# Substitutions in a minibinder against a DUF2442 domain-containing protein

The target was a DUF2442 domain-containing protein from Cyanophyceae.

Target sequence: MVGLPDNGQFLEQYQRAIAAAKQASATEPKAVVASYDAASHLIVIRLNSGAVFSFSPDITQGLAGASAEDLAAVEITPSGAGLHWKELDADFSVPGLLGGRFGTRAWMIKLQEQWAGQQAS

Starting binder sequence: MKKVETPEEAKKIVEKIRKNNPGISLFVENAEKGDKLAIQDLAYIVYTALEDEYDVTYEQILKLLLKIYLN

Computed backbone of the complex, before any changes:
Amino acid sequence: MVGLPDNGQFLEQYQRAIAAAKQASATEPKAVVASYDAASHLIVIRLNSGAVFSFSPDITQGLAGASAEDLAAVEITPSGAGLHWKELDADFSVPGLLGGRFGTRAWMIKLQEQWAGQQAS
Amino acid sequence: MKKVETPEEAKKIVEKIRKNNPGISLFVENAEKGDKLAIQDLAYIVYTALEDEYDVTYEQILKLLLKIYLN
């Protein structure tokens, strides 16, 4: 028979595993600062590398048409690999954003069609 | 206030959130591969979706998601 259950020891072991995973991923891109710049209408992310990446909420699924107040409430997820907007129910991975993915495949196809339509005029 | 007590209840909630927030699909996919950082992030996302209506903590949600994705 095993000993008594110990939820506290389980969580401690998990926290150590998280710390090890975070250390092992230290060279992967992580957000260290995320903000909404109202003057430029851009989401701005500073990465752990020191690089700065910005993108328009207007091309981003779930952020397009959102108020400045809601856009400004961006949070970095606990790992640093995600951005979270609680009031907009919008979440995006930092690697996904760096790869140019601002929504589902369907969203991106629709966005690309809009770009083509603008160029044709 | 509502409670979430089983992994099955937590999984249904994840599926409901995914329906309205397709951006969490990457976190779910990575969690299904055993990515502990994705599980940590997903637990935060789920907790923030629930905190106003449910009597839960981040740690309770995290424990349930670990049972879904690492067992």

All structures and binding outcomes here were predicted by computation, and none was measured.

## Candidate 1: L26P

L26, in the binder's second helix, only grazed target S93. L26P was predicted to enhance affinity greatly and became the running best. Proline rested more closely against S93, though the benefit may have come from removing a poorly suited leucine or from shaping the local backbone.

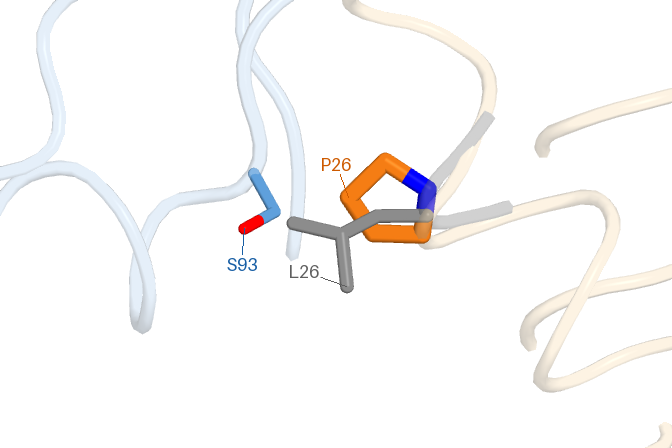
L26P beside target S93, with the old side chain in gray, the new one in orange and target residues in blue. These views use one predicted model apiece and draw its polar contacts as dashes; the text counts only contacts that most of the models share.

## Candidate 2: D41Y

D41, in the binder's third helix, hydrogen-bonded to target T77 and S79, including the S79 backbone. The predicted consequence of D41Y for complex formation was a large loss, and it was dropped. The binder could not be placed reliably. A bulky ring probably could not stand in for a compact carboxylate that accepted hydrogen bonds from this loop.

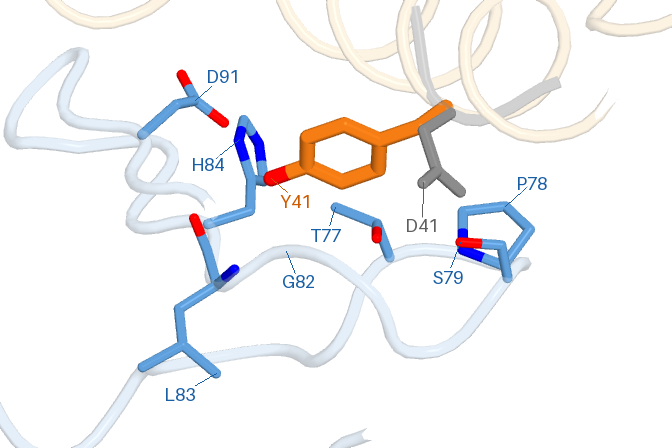
D41Y overlaid on the earlier pose, near target T77, P78, S79 and H84.

## Candidate 3: F27Y/D41P

Binder F27, in helix 2, lay against target G82, F92 and S93, while binder D41 held the T77 and S79 loop. F27Y/D41P sharply weakened predicted binding and was not kept. No trustworthy complex emerged. Proline lacks aspartate's carboxylate and tends to disrupt helices, making it the likelier cause, but neither substitution was tested alone.

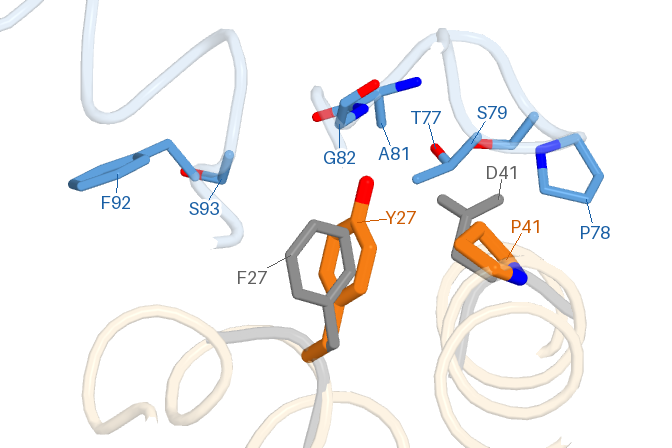
F27Y/D41P overlaid on the earlier pose, with target T77, S79, G82, F92 and S93.

## Candidate 4: E51D

E51, at the end of binder helix 3, leaned on target K86 and formed a salt bridge with it. E51D was computed to be strongly affinity-reducing and was set aside. Aspartate kept the bridge but lost the packing, and neighboring binder D52 lost its own bridge to K86. Glutamate's extra reach may have let both acids engage the lysine together.

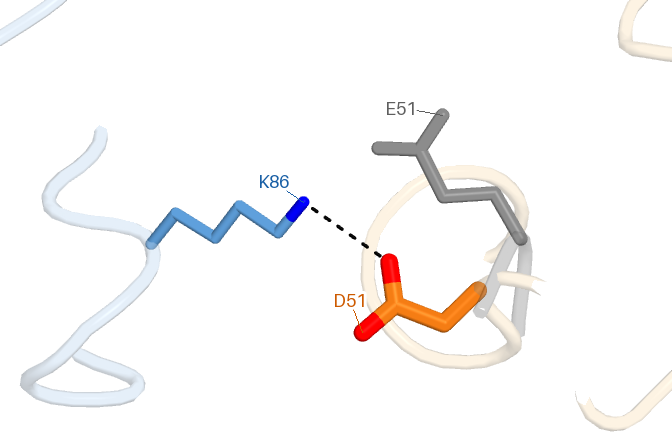
E51D next to target K86.

## Candidate 5: E51Y

The same binder glutamate, paired with target K86, was changed to tyrosine. Modelled complex formation suffered a large loss, so E51 stayed. The binding geometry was too uncertain to interpret, but removing the negative charge opposite K86 was a plausible cause.

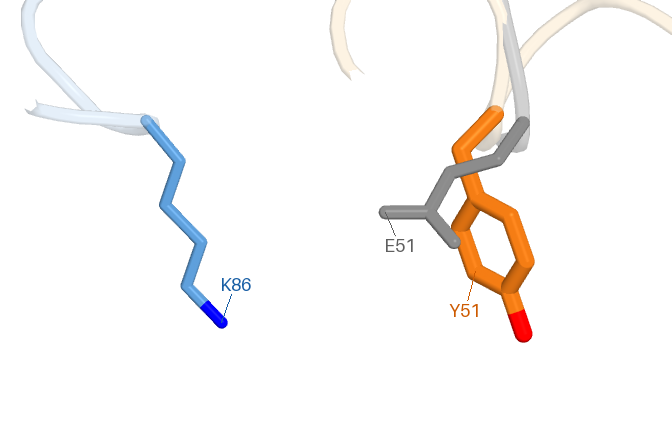
E51Y next to target K86.

## Candidate 6: N20R

N20, in binder helix 1, had no consistent contact with the target. N20R greatly strengthened predicted binding and joined L26P in the running best. Arginine formed a salt bridge with target D89, suggesting that a long, positive side chain could exploit an acid that asparagine had left unused.

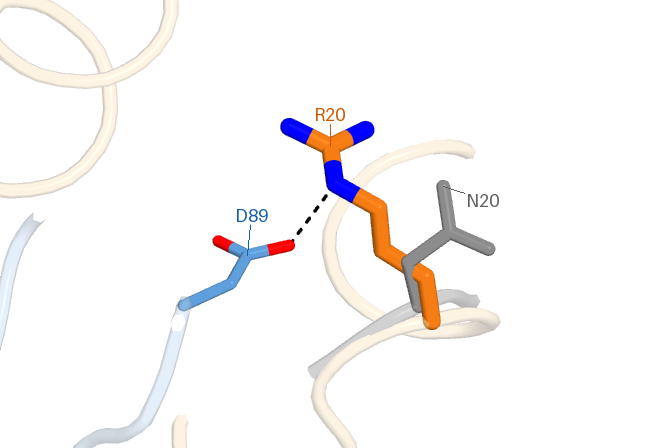
N20R with target D89.

## Candidate 7: Y44F

Y44, in binder helix 3, hydrogen-bonded to target E75 and nestled against E75, P78 and H84. Y44F was predicted to reduce affinity, and the running best stood. Phenylalanine kept the packing and added target T77, while binder F27 picked up target A81. These contacts apparently did not make up for depriving E75 of its hydroxyl partner.

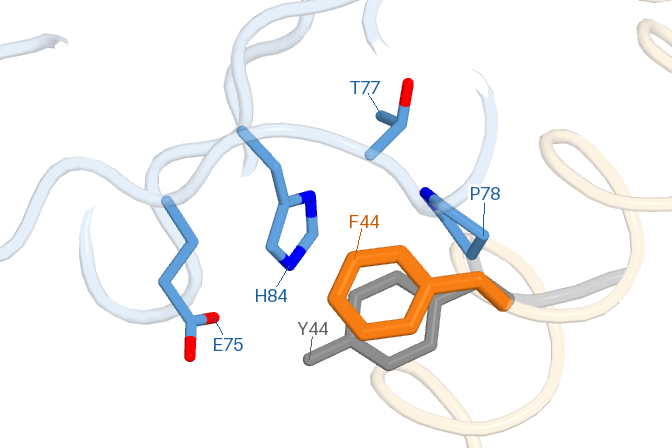
Y44F among target E75, T77, P78 and H84.

## Candidate 8: P26N

Binder P26, resting on target S93, was replaced by asparagine. This made little difference to predicted complex formation, and proline was retained. Asparagine only brushed S93, while binder I45 gained contact with target H84. Close packing on S93 thus seemed dispensable. Proline and asparagine both suit turns and helix starts, which might explain their advantage over leucine.

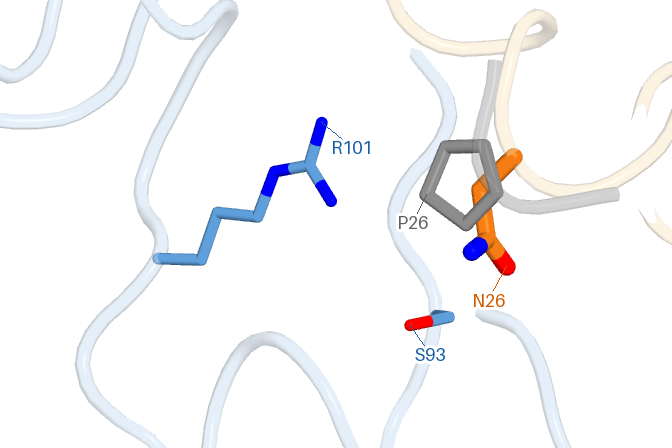
P26N with target S93 and R101.

## Candidate 9: Y44V

Valine replaced binder Y44, whose ring spanned target E75, P78 and H84. Y44V weakened modelled binding severely and was discarded. Only the P78 contact survived. Valine was probably too short to cover this surface, and it offered E75 no hydrogen bond.

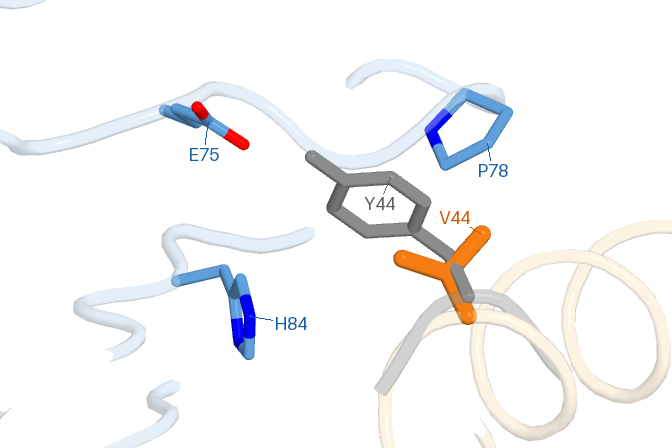
Y44V facing target E75, P78 and H84.

## Candidate 10: I24L

I24, in binder helix 2, sat against target D91. The prediction for I24L was reduced affinity, so isoleucine stayed. Leucine found no lasting contact. Binder N21 also lost its packing with target A90, as did binder P26 with target S93, although binder I45 gained target H84. Isoleucine's branching may have helped seat this whole stretch.

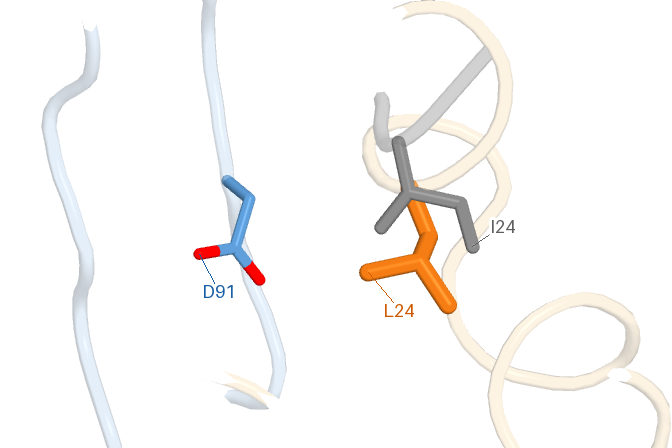
I24L beside target D91.

## Candidate 11: L37H

L37, in binder helix 3, touched I18, A21 and K22 on a target helix and S79 on a target loop. L37H brought a large loss in predicted complex formation and was rejected. Histidine kept S79 and hydrogen-bonded to target K30, but gave up leucine's helix contacts. Binder K36, Q40 and L62 also parted from target A17, P78 and Y14, respectively. The rigid ring may have fitted this space poorly.

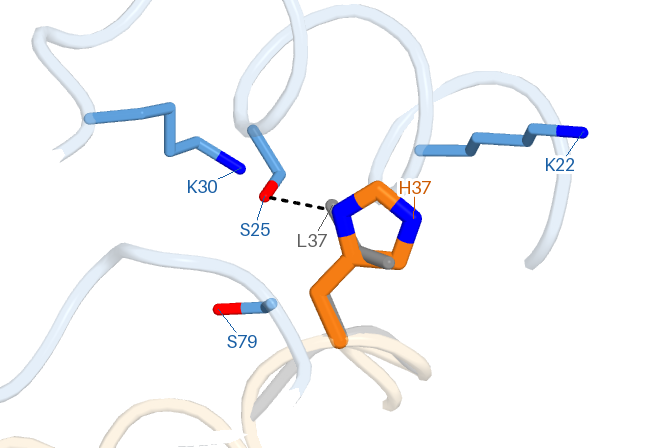
L37H with the earlier binder overlaid on the new pose, near target K22, S25, K30 and S79.

## Candidate 12: L37K/D55S

This candidate changed binder L37, lodged against target I18, A21, K22 and S79, along with D55, a binder loop residue with no stable target contact. L37K/D55S left predicted binding about unchanged and was not carried forward.

K37 kept S79 and hydrogen-bonded to target S25, though it lay near the like charge of target K30. S55 stayed unengaged. Binder K36, Q40 and L62 lost the same contacts as with histidine, so those losses did not explain the differing outcomes. Lysine's flexibility may have helped, but a contribution from D55S could not be excluded.

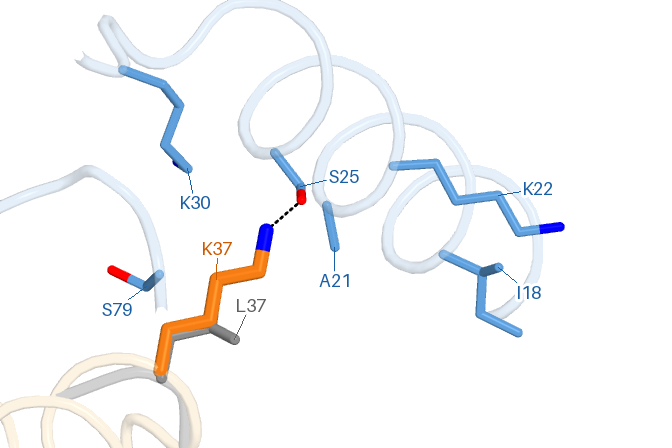
L37K among target I18, A21, K22, S25, K30 and S79.

## Candidate 13: Y44Q

Glutamine replaced binder Y44, the hydrogen-bond partner of target E75 and neighbor of P78 and H84. Y44Q was predicted to cut affinity sharply and was dropped. No dependable placement was found. Together with the valine result, this suggested that the site needed an aromatic surface and that polarity alone was insufficient.

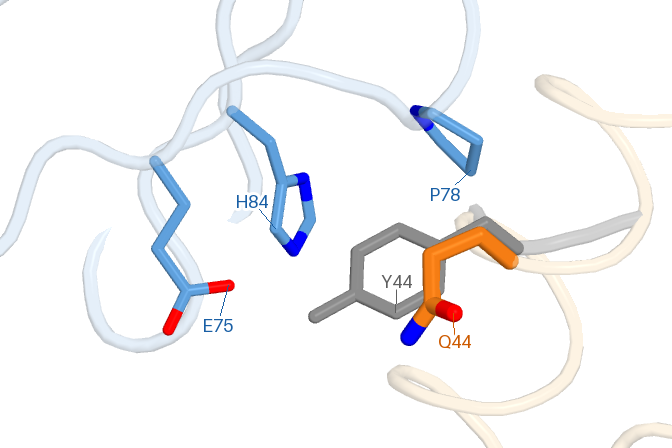
Y44Q with target E75, P78 and H84.

## Candidate 14: Y44F/T48K

Binder Y44 bonded to target E75 and covered P78 and H84. One helical turn along, binder T48 hydrogen-bonded to H84 and touched target K86. Y44F/T48K produced a gain in modelled complex formation and became the running best.

F44 contacted target E75, T77, P78 and H84, and binder F27 again reached target A81. K48 lay against H84 and formed a salt bridge with E75. Since Y44F alone had been unfavorable in the same background, T48K accounted for the turnaround, probably by giving E75 a new partner. Whether lysine would also help beside Y44 was not tested.

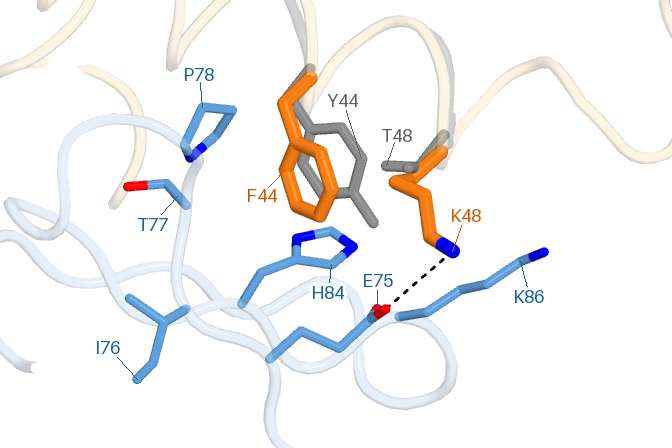
Y44F/T48K with target E75, T77, P78, H84 and K86.

## Candidate 15: R20K

Binder R20 lay along target D89 and formed a salt bridge with it. R20K was computed to be roughly affinity-neutral, and arginine remained. Lysine hardly reached D89. Binder N21 gained a hydrogen bond to the backbone of target D91, and binder K63 lost contact with target F10. A nearby positive charge may have sufficed without a close bridge, or the new hydrogen bond may have compensated.

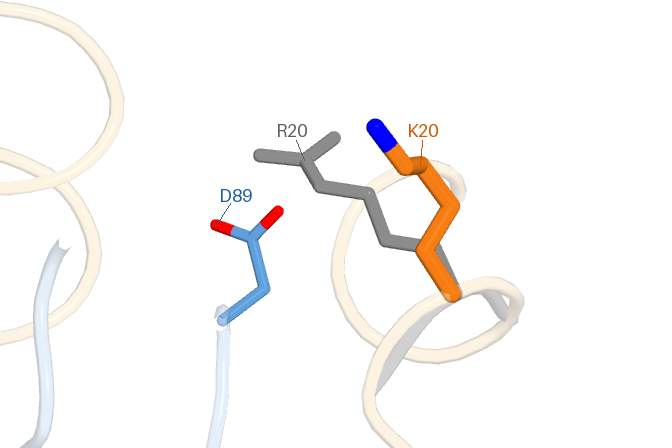
R20K beside target D89.

## Candidate 16: L66S

L66, in binder helix 4, rested against target F10 and Y14. L66S made no appreciable difference to predicted complex formation and was not adopted. Serine kept only F10, which binder L62 now also touched. That shared coverage may have made leucine's bulk expendable.

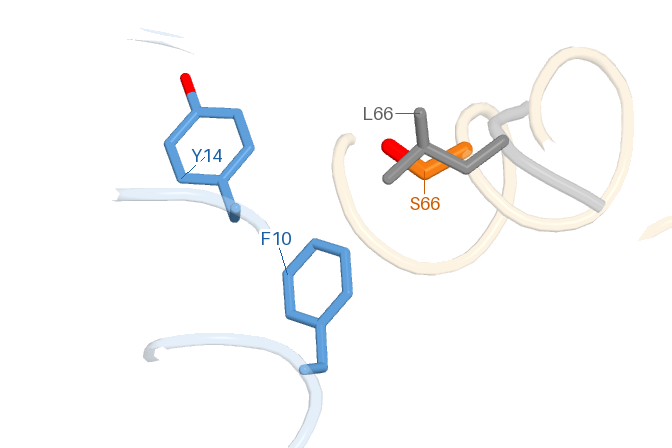
L66S with target F10 and Y14.

## Candidate 17: L37E

Glutamate replaced binder L37 at its site against target I18, A21, K22 and S79. L37E left modelled binding essentially unchanged, so leucine was kept. E37 retained S79, hydrogen-bonded to target S25 and formed a salt bridge with target K30, but approached the like charge of target E28. Binder R20 and K63 lost their packing against target D89 and F10, respectively. The new polar contacts seemed to roughly balance these costs.

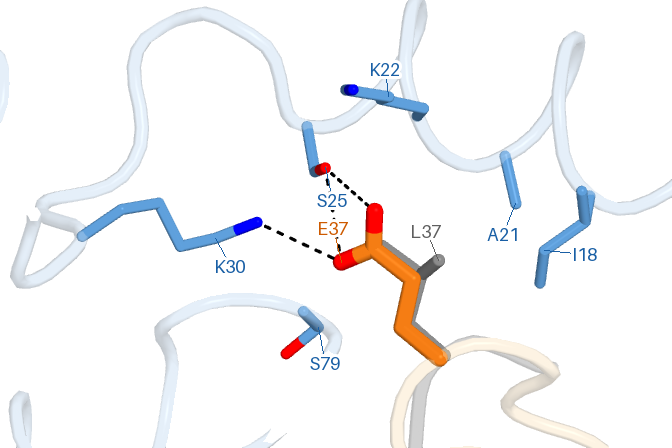
L37E among target I18, A21, K22, S25, K30 and S79.

## The final design: N20R/L26P/Y44F/T48K

Candidate 14 was the best overall, with far better predicted binding than the starting design and a confidently modelled interface.

Final binder sequence: MKKVETPEEAKKIVEKIRKRNPGISPFVENAEKGDKLAIQDLAFIVYKALEDEYDVTYEQILKLLLKIYLN

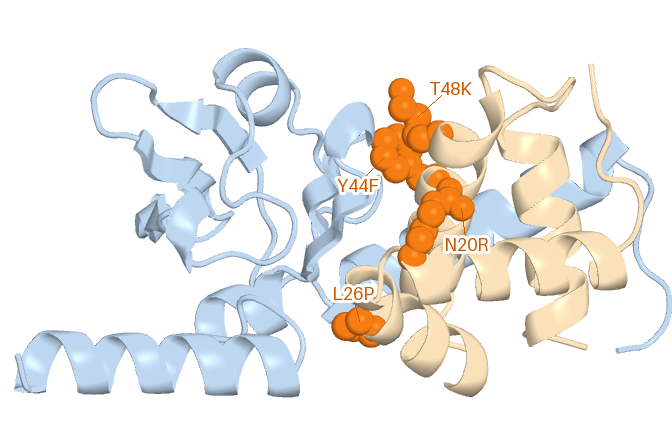
The whole final complex, with the target in pale blue, the binder in pale orange and the N20R/L26P/Y44F/T48K side chains as orange spheres.

## What this target wants from a binder

The predictions favored an interface built around binder helix 3: aspartate at 41 for target T77 and S79, an aromatic ring at 44 over target P78 and H84, and glutamate at 51 for target K86. Target E75 appeared to need a polar partner, with binder F44 plus K48 preferred to Y44 plus T48.

Earlier in the binder chain, they favored arginine or lysine at 20 near target D89, isoleucine at 24 against target D91, and proline or asparagine at 26 beside target S93. Binder position 66 tolerated serine, and position 37 accepted leucine, glutamate or, alongside D55S, lysine.

The binder changes they argued against were tyrosine or probably proline at 41, valine or glutamine at 44, F44 without a replacement partner for target E75, aspartate or tyrosine at 51, histidine at 37, and leucine at 24 or 26.